The starting design is an antibody Fv set against an ACB domain-containing protein from Chromadorea. Its heavy chain lies mainly across helices of the target, while its light chain holds a neighbouring loop. Every structure and effect described here is predicted, and none comes from a measurement.

Target: MDFGEAAAKVKQLKKRPTDDELLELYGLYKQATMGDNTASKPWIDFKGRAKWEAWQKRKGMSSEDAKEQYIKLVQKLVEKYGV

Starting design: VH: QVQLQESGPGLVAPSQSLSITCTVSGLNLDNAIINWVRQPPGKGLEWLGMIWLTGSTNYNSALKSRLSISKDNSKSQVFLKMNSLHTDDTARYYCARYPSIGRVYWGQGTTVTVSS VL: DIVLTQSPASLSASVGETVTITCRASGNIYNNLAWYQQKQGKSPQLLVYYASNLADGVPSRFSGSGSGTQYSLKINSLQPDDFGSYYCQHFGSGITFGGGTKLEIK

Computed backbone of the complex, before any changes:
Amino acid sequence: MDFGEAAAKVKQLKKRPTDDELLELYGLYKQATMGDNTASKPWIDFKGRAKWEAWQKRKGMSSEDAKEQYIKLVQKLVEKYGV
Amino acid sequence: QVQLQESGPGLVAPSQSLSITCTVSGLNLDNAIINWVRQPPGKGLEWLGMIWLTGSTNYNSALKSRLSISKDNSKSQVFLKMNSLHTDDTARYYCARYPSIGRVYWGQGTTVTVSS
Amino acid sequence: DIVLTQSPASLSASVGETVTITCRASGNIYNNLAWYQQKQGKSPQLLVYYASNLADGVPSRFSGSGSGTQYSLKINSLQPDDFGSYYCQHFGSGITFGGGTKLEIK
């Protein structure tokens, strides 16, 4: 499974992942596709702040490492929730 | 299953410090936002502060000078410290996983009495 | 700092009635508002998040609405299990709870 296939497969999960799993997916995806977080910290949007924090946590991680971790997380979620 | 459990001292003298530990199971604390809330006897809920995924913290502005929140991801523990206690700090203290999408988990709380 | 004003502070109602509890914010909170239920001696439980989304396992007779500075929790067809205290909570750069509404059986 490559990164693109993993991203597509997340949308096919039979059950919705937990909030923590969704934030982890989001942070790895942003790090993999956009690199280090350069966005301003949201100050009035709590959902946006949680996403910002998830991306920020991966600062310094290479695109290749972020893709690998994303794929591993998706494989775990497919096993947990089914497709 | 997600569980949060508070552990604190029960009884503390005024002017001393309060330390409470929130032990978290069933989730990866590394990816969770944890809040601290207290409830004095017969009164409403009061937010104390939170710790974000990165370890960043926000505090209730009225209490900020007396509060410190930290965590140890490897032990799945979040810590609340409050200095310079007075009797109106008597309350039930809760930790909670922040509600973001459809679900929140609260600990059952631990009662702290500040008395001479 | 956002202040949340809940009304009423207490409310008596019968099983089967419909009630509405309101929460007014001192400034625009952009739907960053949750509702909690707390039964005596228990921890609070999430009912509604982002003003109108029901939390997992919450019956559809609960509904949240509102925008800007004005928000409401509506409970249709009250059940015996619905009596207790209700709190609104704002979450953003700062966090506050409303003062609470005690819902008692008539």

Binder residues carry H: for heavy or L: for light, target residues have no prefix, and numbering is sequential along each chain.

At the centre, H:I33, H:W52, H:Y98 and L:F91 surround F46. In CDR-H2, H:W52 also covers R49, A50 and E53, H:L53 rests on A54, and H:T54 hydrogen-bonds to E53. Salt bridges join H:D30 to K57 and H:R97 to D20. On the target loop, L:Y30 lies against I44 and L:S93 hydrogen-bonds to the backbone of W43. This design is the current lead until a candidate improves on it.

The first candidate combines H:D30->S, L:Y30->L and L:Y50->I, and the predicted effect is negative. Serine cannot keep the salt bridge to K57, and leucine removes the ring beside I44, while L:Y50 only grazed K47. Either of the first two losses could matter, but the candidate has no reliable pose to inspect.

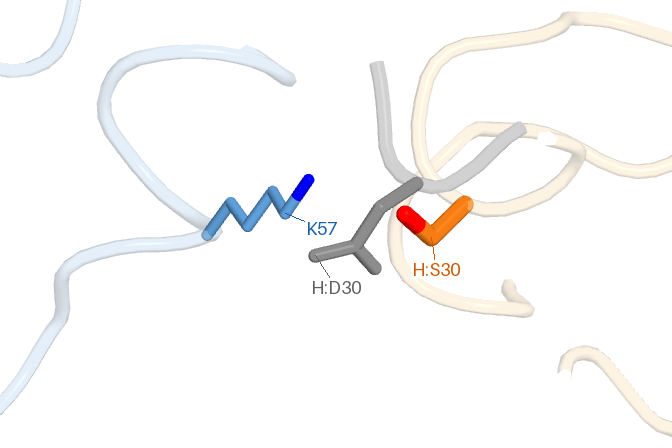
H:D30->S beside K57, with the old side chain gray, the new one orange and target residues blue. Only one of the repeated predictions is pictured each time, with dashes for its possible hydrogen bonds; the discussion ignores those that don't recur across predictions.

Pairing H:R97->L with L:S93->I also has a negative predicted effect. Leucine offers D20 no countercharge, and isoleucine puts a branched hydrocarbon where a small hydroxyl met the backbone of W43. Lost polar contacts are a plausible cause, though the new placement is uncertain.

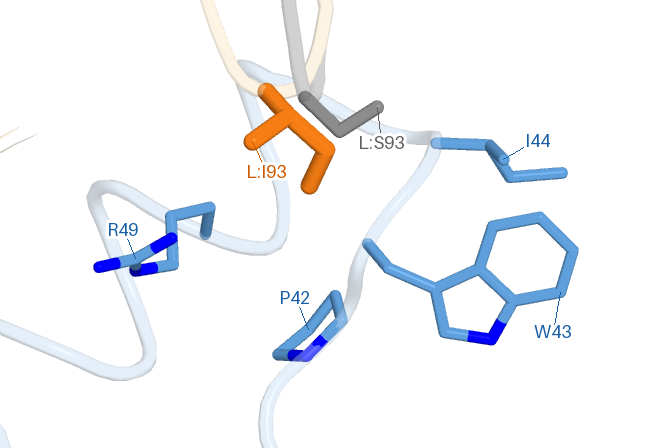
L:S93->I near P42, W43, I44 and R49, overlaid on the earlier pose.

For H:Y98->L with H:I101->Y, the predicted effect is neutral. H:L98 loses the tyrosine's contact with F46, while H:Y101 lies against D19, L23 and K47, where isoleucine made a backbone hydrogen bond to D19. Gain and loss may cancel, and neither mutation is kept.

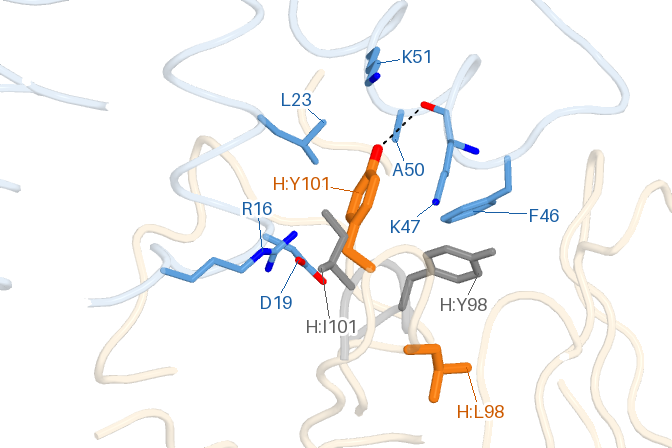
H:I101->Y and H:Y98->L with D19, L23, F46 and K47.

H:Y98->R with L:G92->A likewise comes out neutral in the prediction. Arginine leaves F46 and only brushes D20, and alanine, like glycine, scarcely meets the target loop. L:S93 trades part of its hold on W43 for contact with I44. The current lead stays, although its H:Y98 ring appears replaceable.

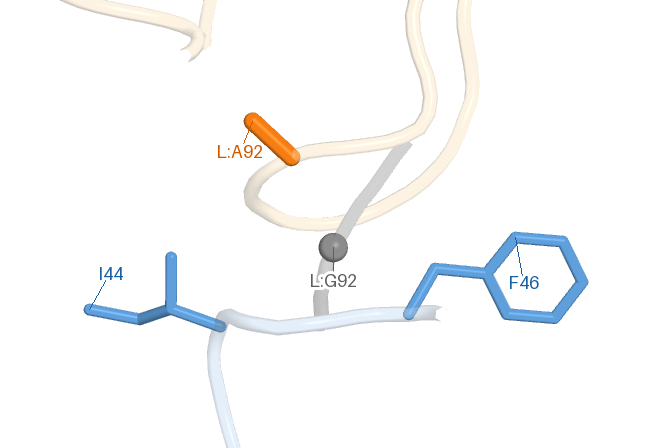
L:G92->A beside I44 and F46.

Next come H:Y98->D and H:S100->R, with a negative predicted effect. Aspartate puts a charge where a ring met hydrophobic F46, and arginine greatly lengthens a side chain that just reached D19. Without a dependable pose, neither can be singled out.

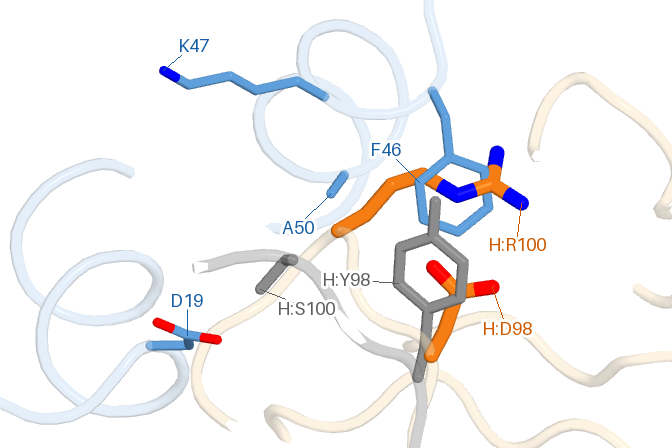
H:S100->R and H:Y98->D near D19, F46 and K47, overlaid on the earlier pose.

When H:S100->R is paired with H:I101->Q instead, the predicted effect is again negative. Both original residues sit by D19, and their replacements cannot be placed with confidence. Suspicion falls on the arginine shared with the previous candidate, although it has a companion each time.

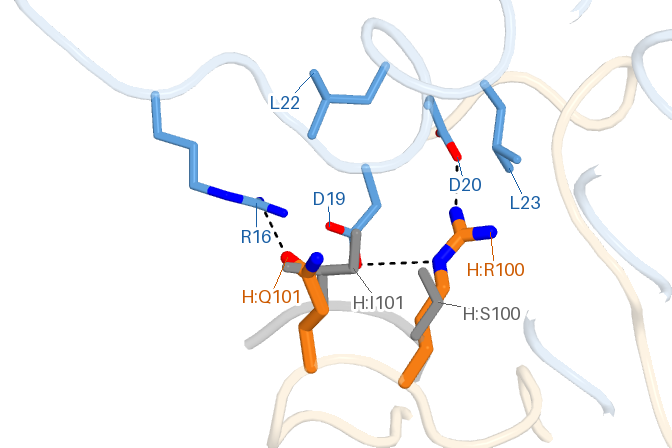
H:I101->Q and H:S100->R with R16, D19, D20 and L23.

On its own, H:L53->H has a negative predicted effect. Leucine rested on the methyl group of A54, and a flat, polar imidazole probably suits that nonpolar spot less well. The model leaves its actual contacts unresolved.

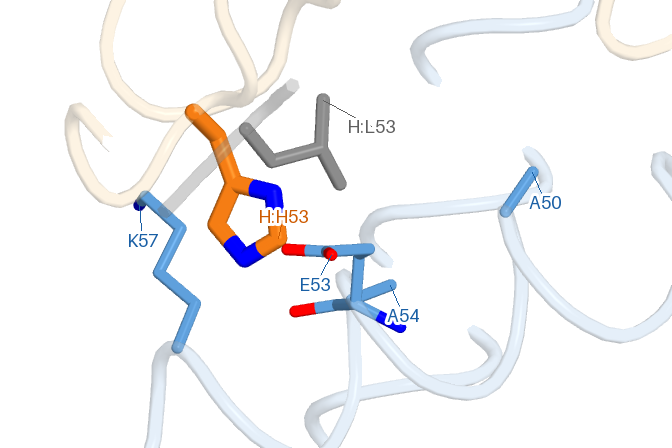
H:L53->H near E53, A54 and K57, overlaid on the earlier pose.

The candidate carrying H:R97->K and L:G94->T shows a strongly positive predicted effect and becomes the current lead. Lysine keeps the salt bridge to D20, and neither residue at L:94 makes steady contact here. Elsewhere, H:N58 gains a hydrogen bond to R49 and H:D30 loses its packing against K57. These modest shifts do not explain so large a gain, and the credit belongs to the pair.

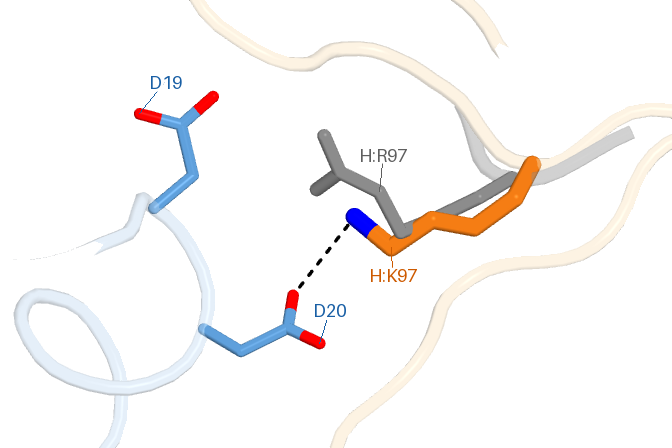
H:R97->K beside D19 and D20.

With H:S100->I alone, the predicted effect is positive. In the current lead, serine makes a backbone hydrogen bond to D19. Isoleucine keeps it and adds packing against D19, L23, F46, K47 and A50, apparently filling a largely nonpolar patch that serine is too small to reach. Meanwhile, H:K97 switches its salt bridge from D20 to D19. The mutation is carried forward.

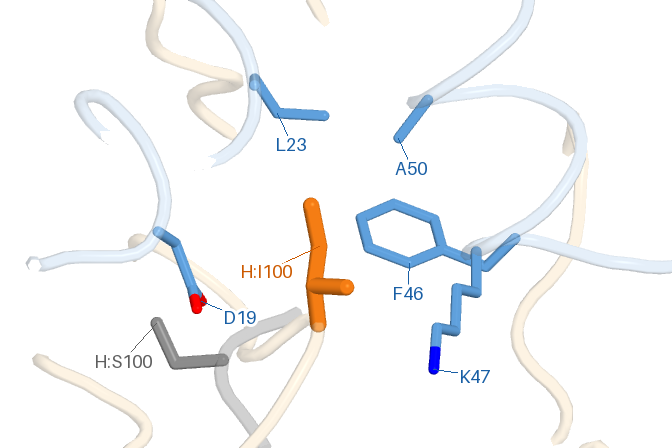
H:S100->I among D19, L23, F46, K47 and A50, with the old binder overlaid on the new pose.

Together, H:A32->Y and L:N32->L have a strongly negative predicted effect. Alanine lay at the edge of D20, and asparagine sat against D45. Tyrosine may crowd the first site and leucine may be a poor neighbour for the acid at the second, but no trustworthy pose confirms either idea.

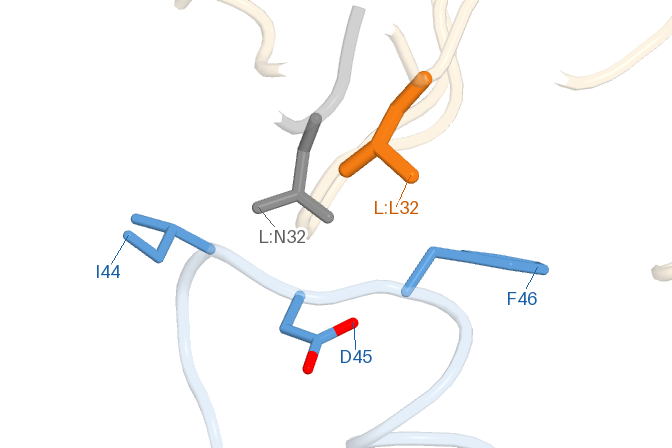
L:N32->L beside I44, D45 and F46.

The combination of H:N28->D, H:I101->T and L:F91->Y gives a positive predicted effect. H:D28 gives up a backbone hydrogen bond to D20. H:T101 exchanges isoleucine's contact with R16 for backbone and side-chain hydrogen bonds to D19, a natural pairing of hydroxyl and carboxylate. L:Y91 stays against F46 and adds a bond between their backbones, while H:K97 returns to D20. All three mutations enter the current lead, their separate contributions unknown.

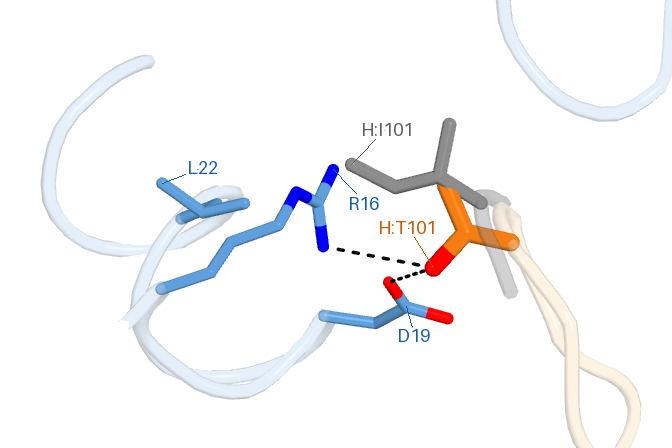
H:I101->T with R16, D19 and L22.

For H:T54->H, H:T101->Y and L:I29->Y, the predicted effect is strongly negative. Rings replace three compact residues that bonded to E53, bonded to D19 and touched I44, respectively. Crowding is plausible, but the pose is uncertain, and tyrosine at H:101 was tolerated in an earlier setting.

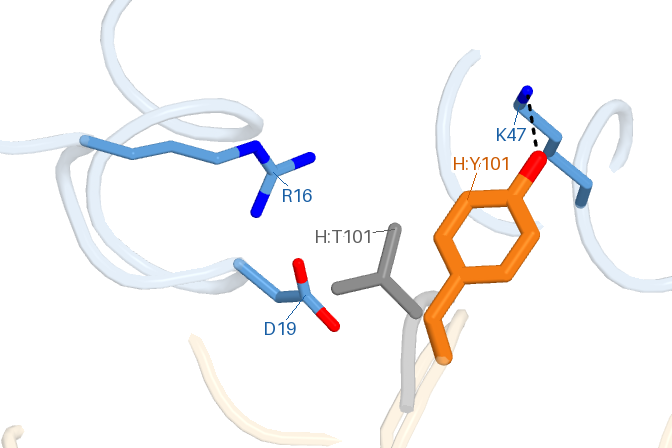
H:T101->Y with R16, D19 and K47.

The single mutation H:I100->R has a strongly negative predicted effect. Isoleucine covered L23, K47 and A50, and with arginine the model finds no convincing placement. This isolates the substitution suspected earlier: despite the nearby acids, the site seems to favor a hydrophobic side chain over a long, charged one.

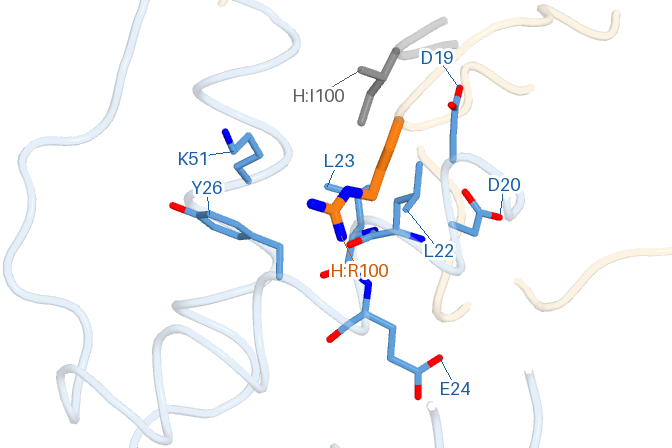
H:I100->R near D19, D20 and L23, overlaid on the earlier pose.

Combining H:I100->R with H:W52->F and L:I29->W leaves the predicted effect strongly negative. Phenylalanine shrinks the ring spanning F46, R49, A50 and E53, and tryptophan adds bulk beside I44. The new contacts are unresolved, and since arginine alone does comparable harm, little follows about its companions.

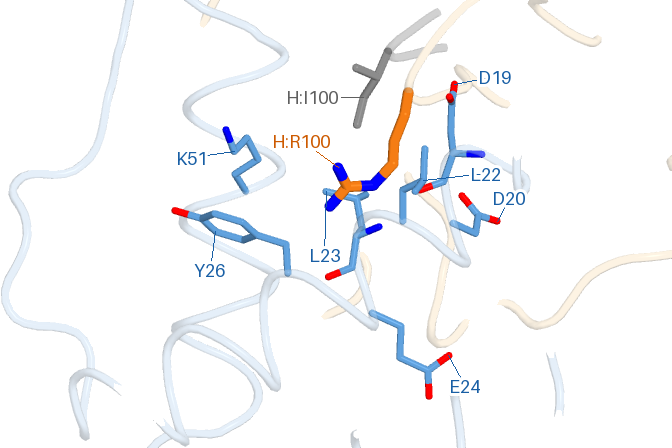
H:I100->R near D19, L22 and L23, overlaid on the earlier pose.

Another candidate makes H:N31->D and L:H90->V, and its predicted effect is strongly negative. Where asparagine made only light contact, aspartate gains a salt bridge to K57 but also approaches the like charge of E24. Valine loses histidine's hydrogen bond and packing with I44, and L:I2 and L:I29 let go of I44 too. Repulsion and a loosened loop may together outweigh the new bridge.

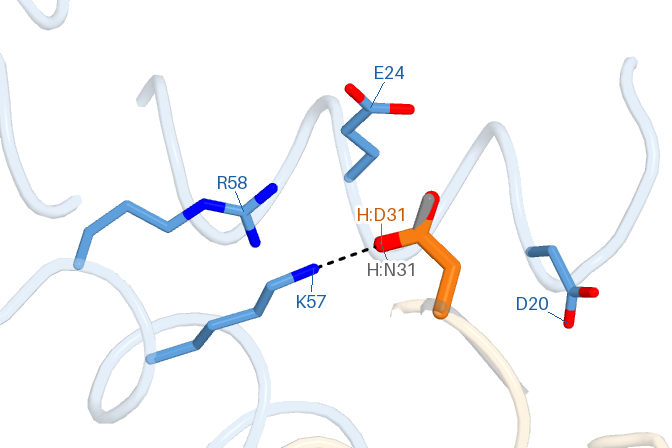
H:N31->D among D20, E24, K57 and R58.

H:A32->K with L:G92->W produces a large negative predicted effect. Both small residues had only glancing contacts, whereas lysine forms a salt bridge to D20 and tryptophan meets I44, D45 and the backbone of F46. However, H:I33 comes off F46 and A50, and H:L53 off E53. The added bulk may buy new contacts at the expense of central packing.

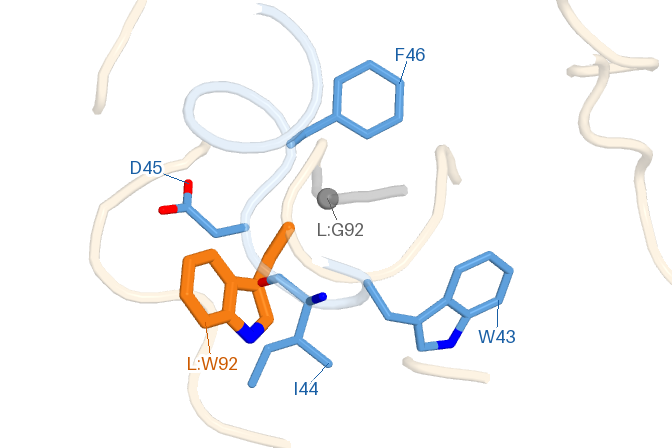
L:G92->W beside W43, I44, D45 and F46.

With H:N31->Y, H:N58->Y and H:I100->S, the predicted effect is sharply negative. H:Y31 spreads over D20, L23, E24, A54 and K57 and bonds to R58, and H:Y58 adds packing to the existing bond with R49. Yet serine surrenders isoleucine's hydrophobic contacts, and the H:D30 salt bridge to K57 disappears. Undoing the earlier gain at H:100 probably accounts for part of the drop.

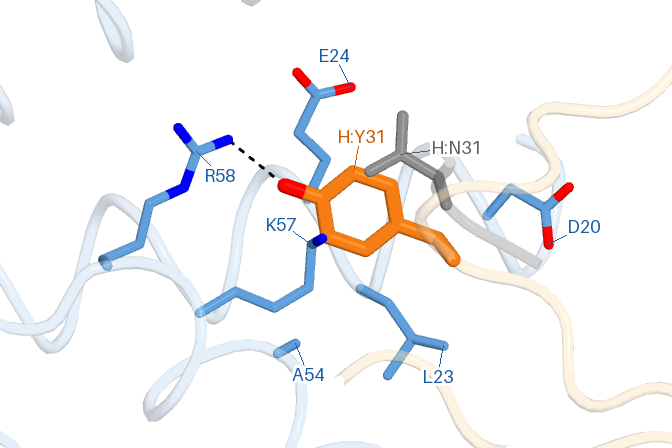
H:N31->Y among D20, L23, E24, A54, K57 and R58.

The set H:M50->F, H:W52->Q and H:T54->R also has a strongly negative predicted effect. Phenylalanine enlarges a residue that skimmed F46, glutamine removes the broad indole surface, and arginine replaces the hydroxyl at E53 with a positive charge near K57. Any of these could hurt, and no reliable pose separates them.

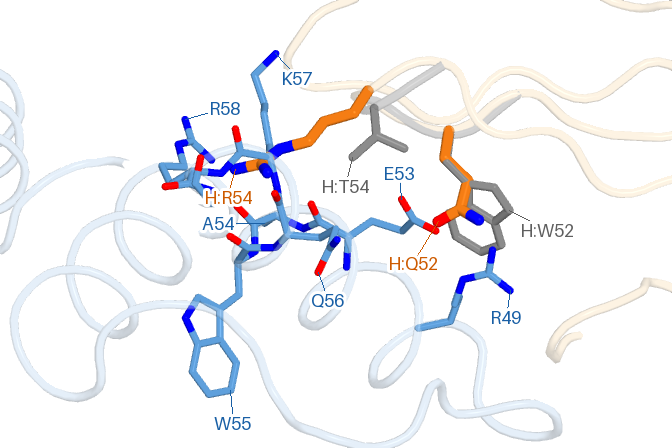
H:W52->Q and H:T54->R near R49, E53, Q56 and K57, overlaid on the earlier pose.

The best design overall carries H:N28->D, H:R97->K, H:S100->I, H:I101->T, L:F91->Y and L:G94->T. Relative to the start, their combined predicted effect is strongly positive, and the interface is modelled with confidence.

Final design: VH: QVQLQESGPGLVAPSQSLSITCTVSGLDLDNAIINWVRQPPGKGLEWLGMIWLTGSTNYNSALKSRLSISKDNSKSQVFLKMNSLHTDDTARYYCAKYPITGRVYWGQGTTVTVSS VL: DIVLTQSPASLSASVGETVTITCRASGNIYNNLAWYQQKQGKSPQLLVYYASNLADGVPSRFSGSGSGTQYSLKINSLQPDDFGSYYCQHYGSTITFGGGTKLEIK

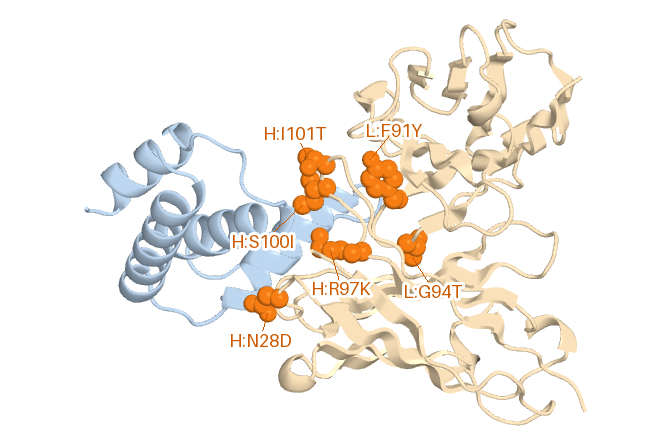
The final complex, with the target pale blue, the binder pale orange and side chains that differ from the start as orange spheres.

Against this target, the predictions favor a hydrophobic centre with well-matched polar groups around it. The clearest evidence, from single mutations, supports aliphatic side chains at H:100, against L23, K47 and A50, and at H:53, against A54. H:I33, H:W52 and L:Y91 enclose F46, with H:Y98 apparently more dispensable.

Support for the rim comes from combined mutations and is less direct. The favored arrangement has H:K97 opposite D20, H:D30 opposite K57, small hydroxyl side chains at H:101 and H:54 for D19 and E53, and H:N58 at R49. On the loop, L:I29, L:Y30 and L:H90 gather around I44, while L:S93 and L:T94 hold W43.

The predictions disfavor arginine at H:100 and histidine at H:53. More tentatively, they argue against an acid next to E24, against stripping polar groups from the loop contacts, and against bulk at H:32 or L:92, where extra contacts may come at the cost of the packing around F46.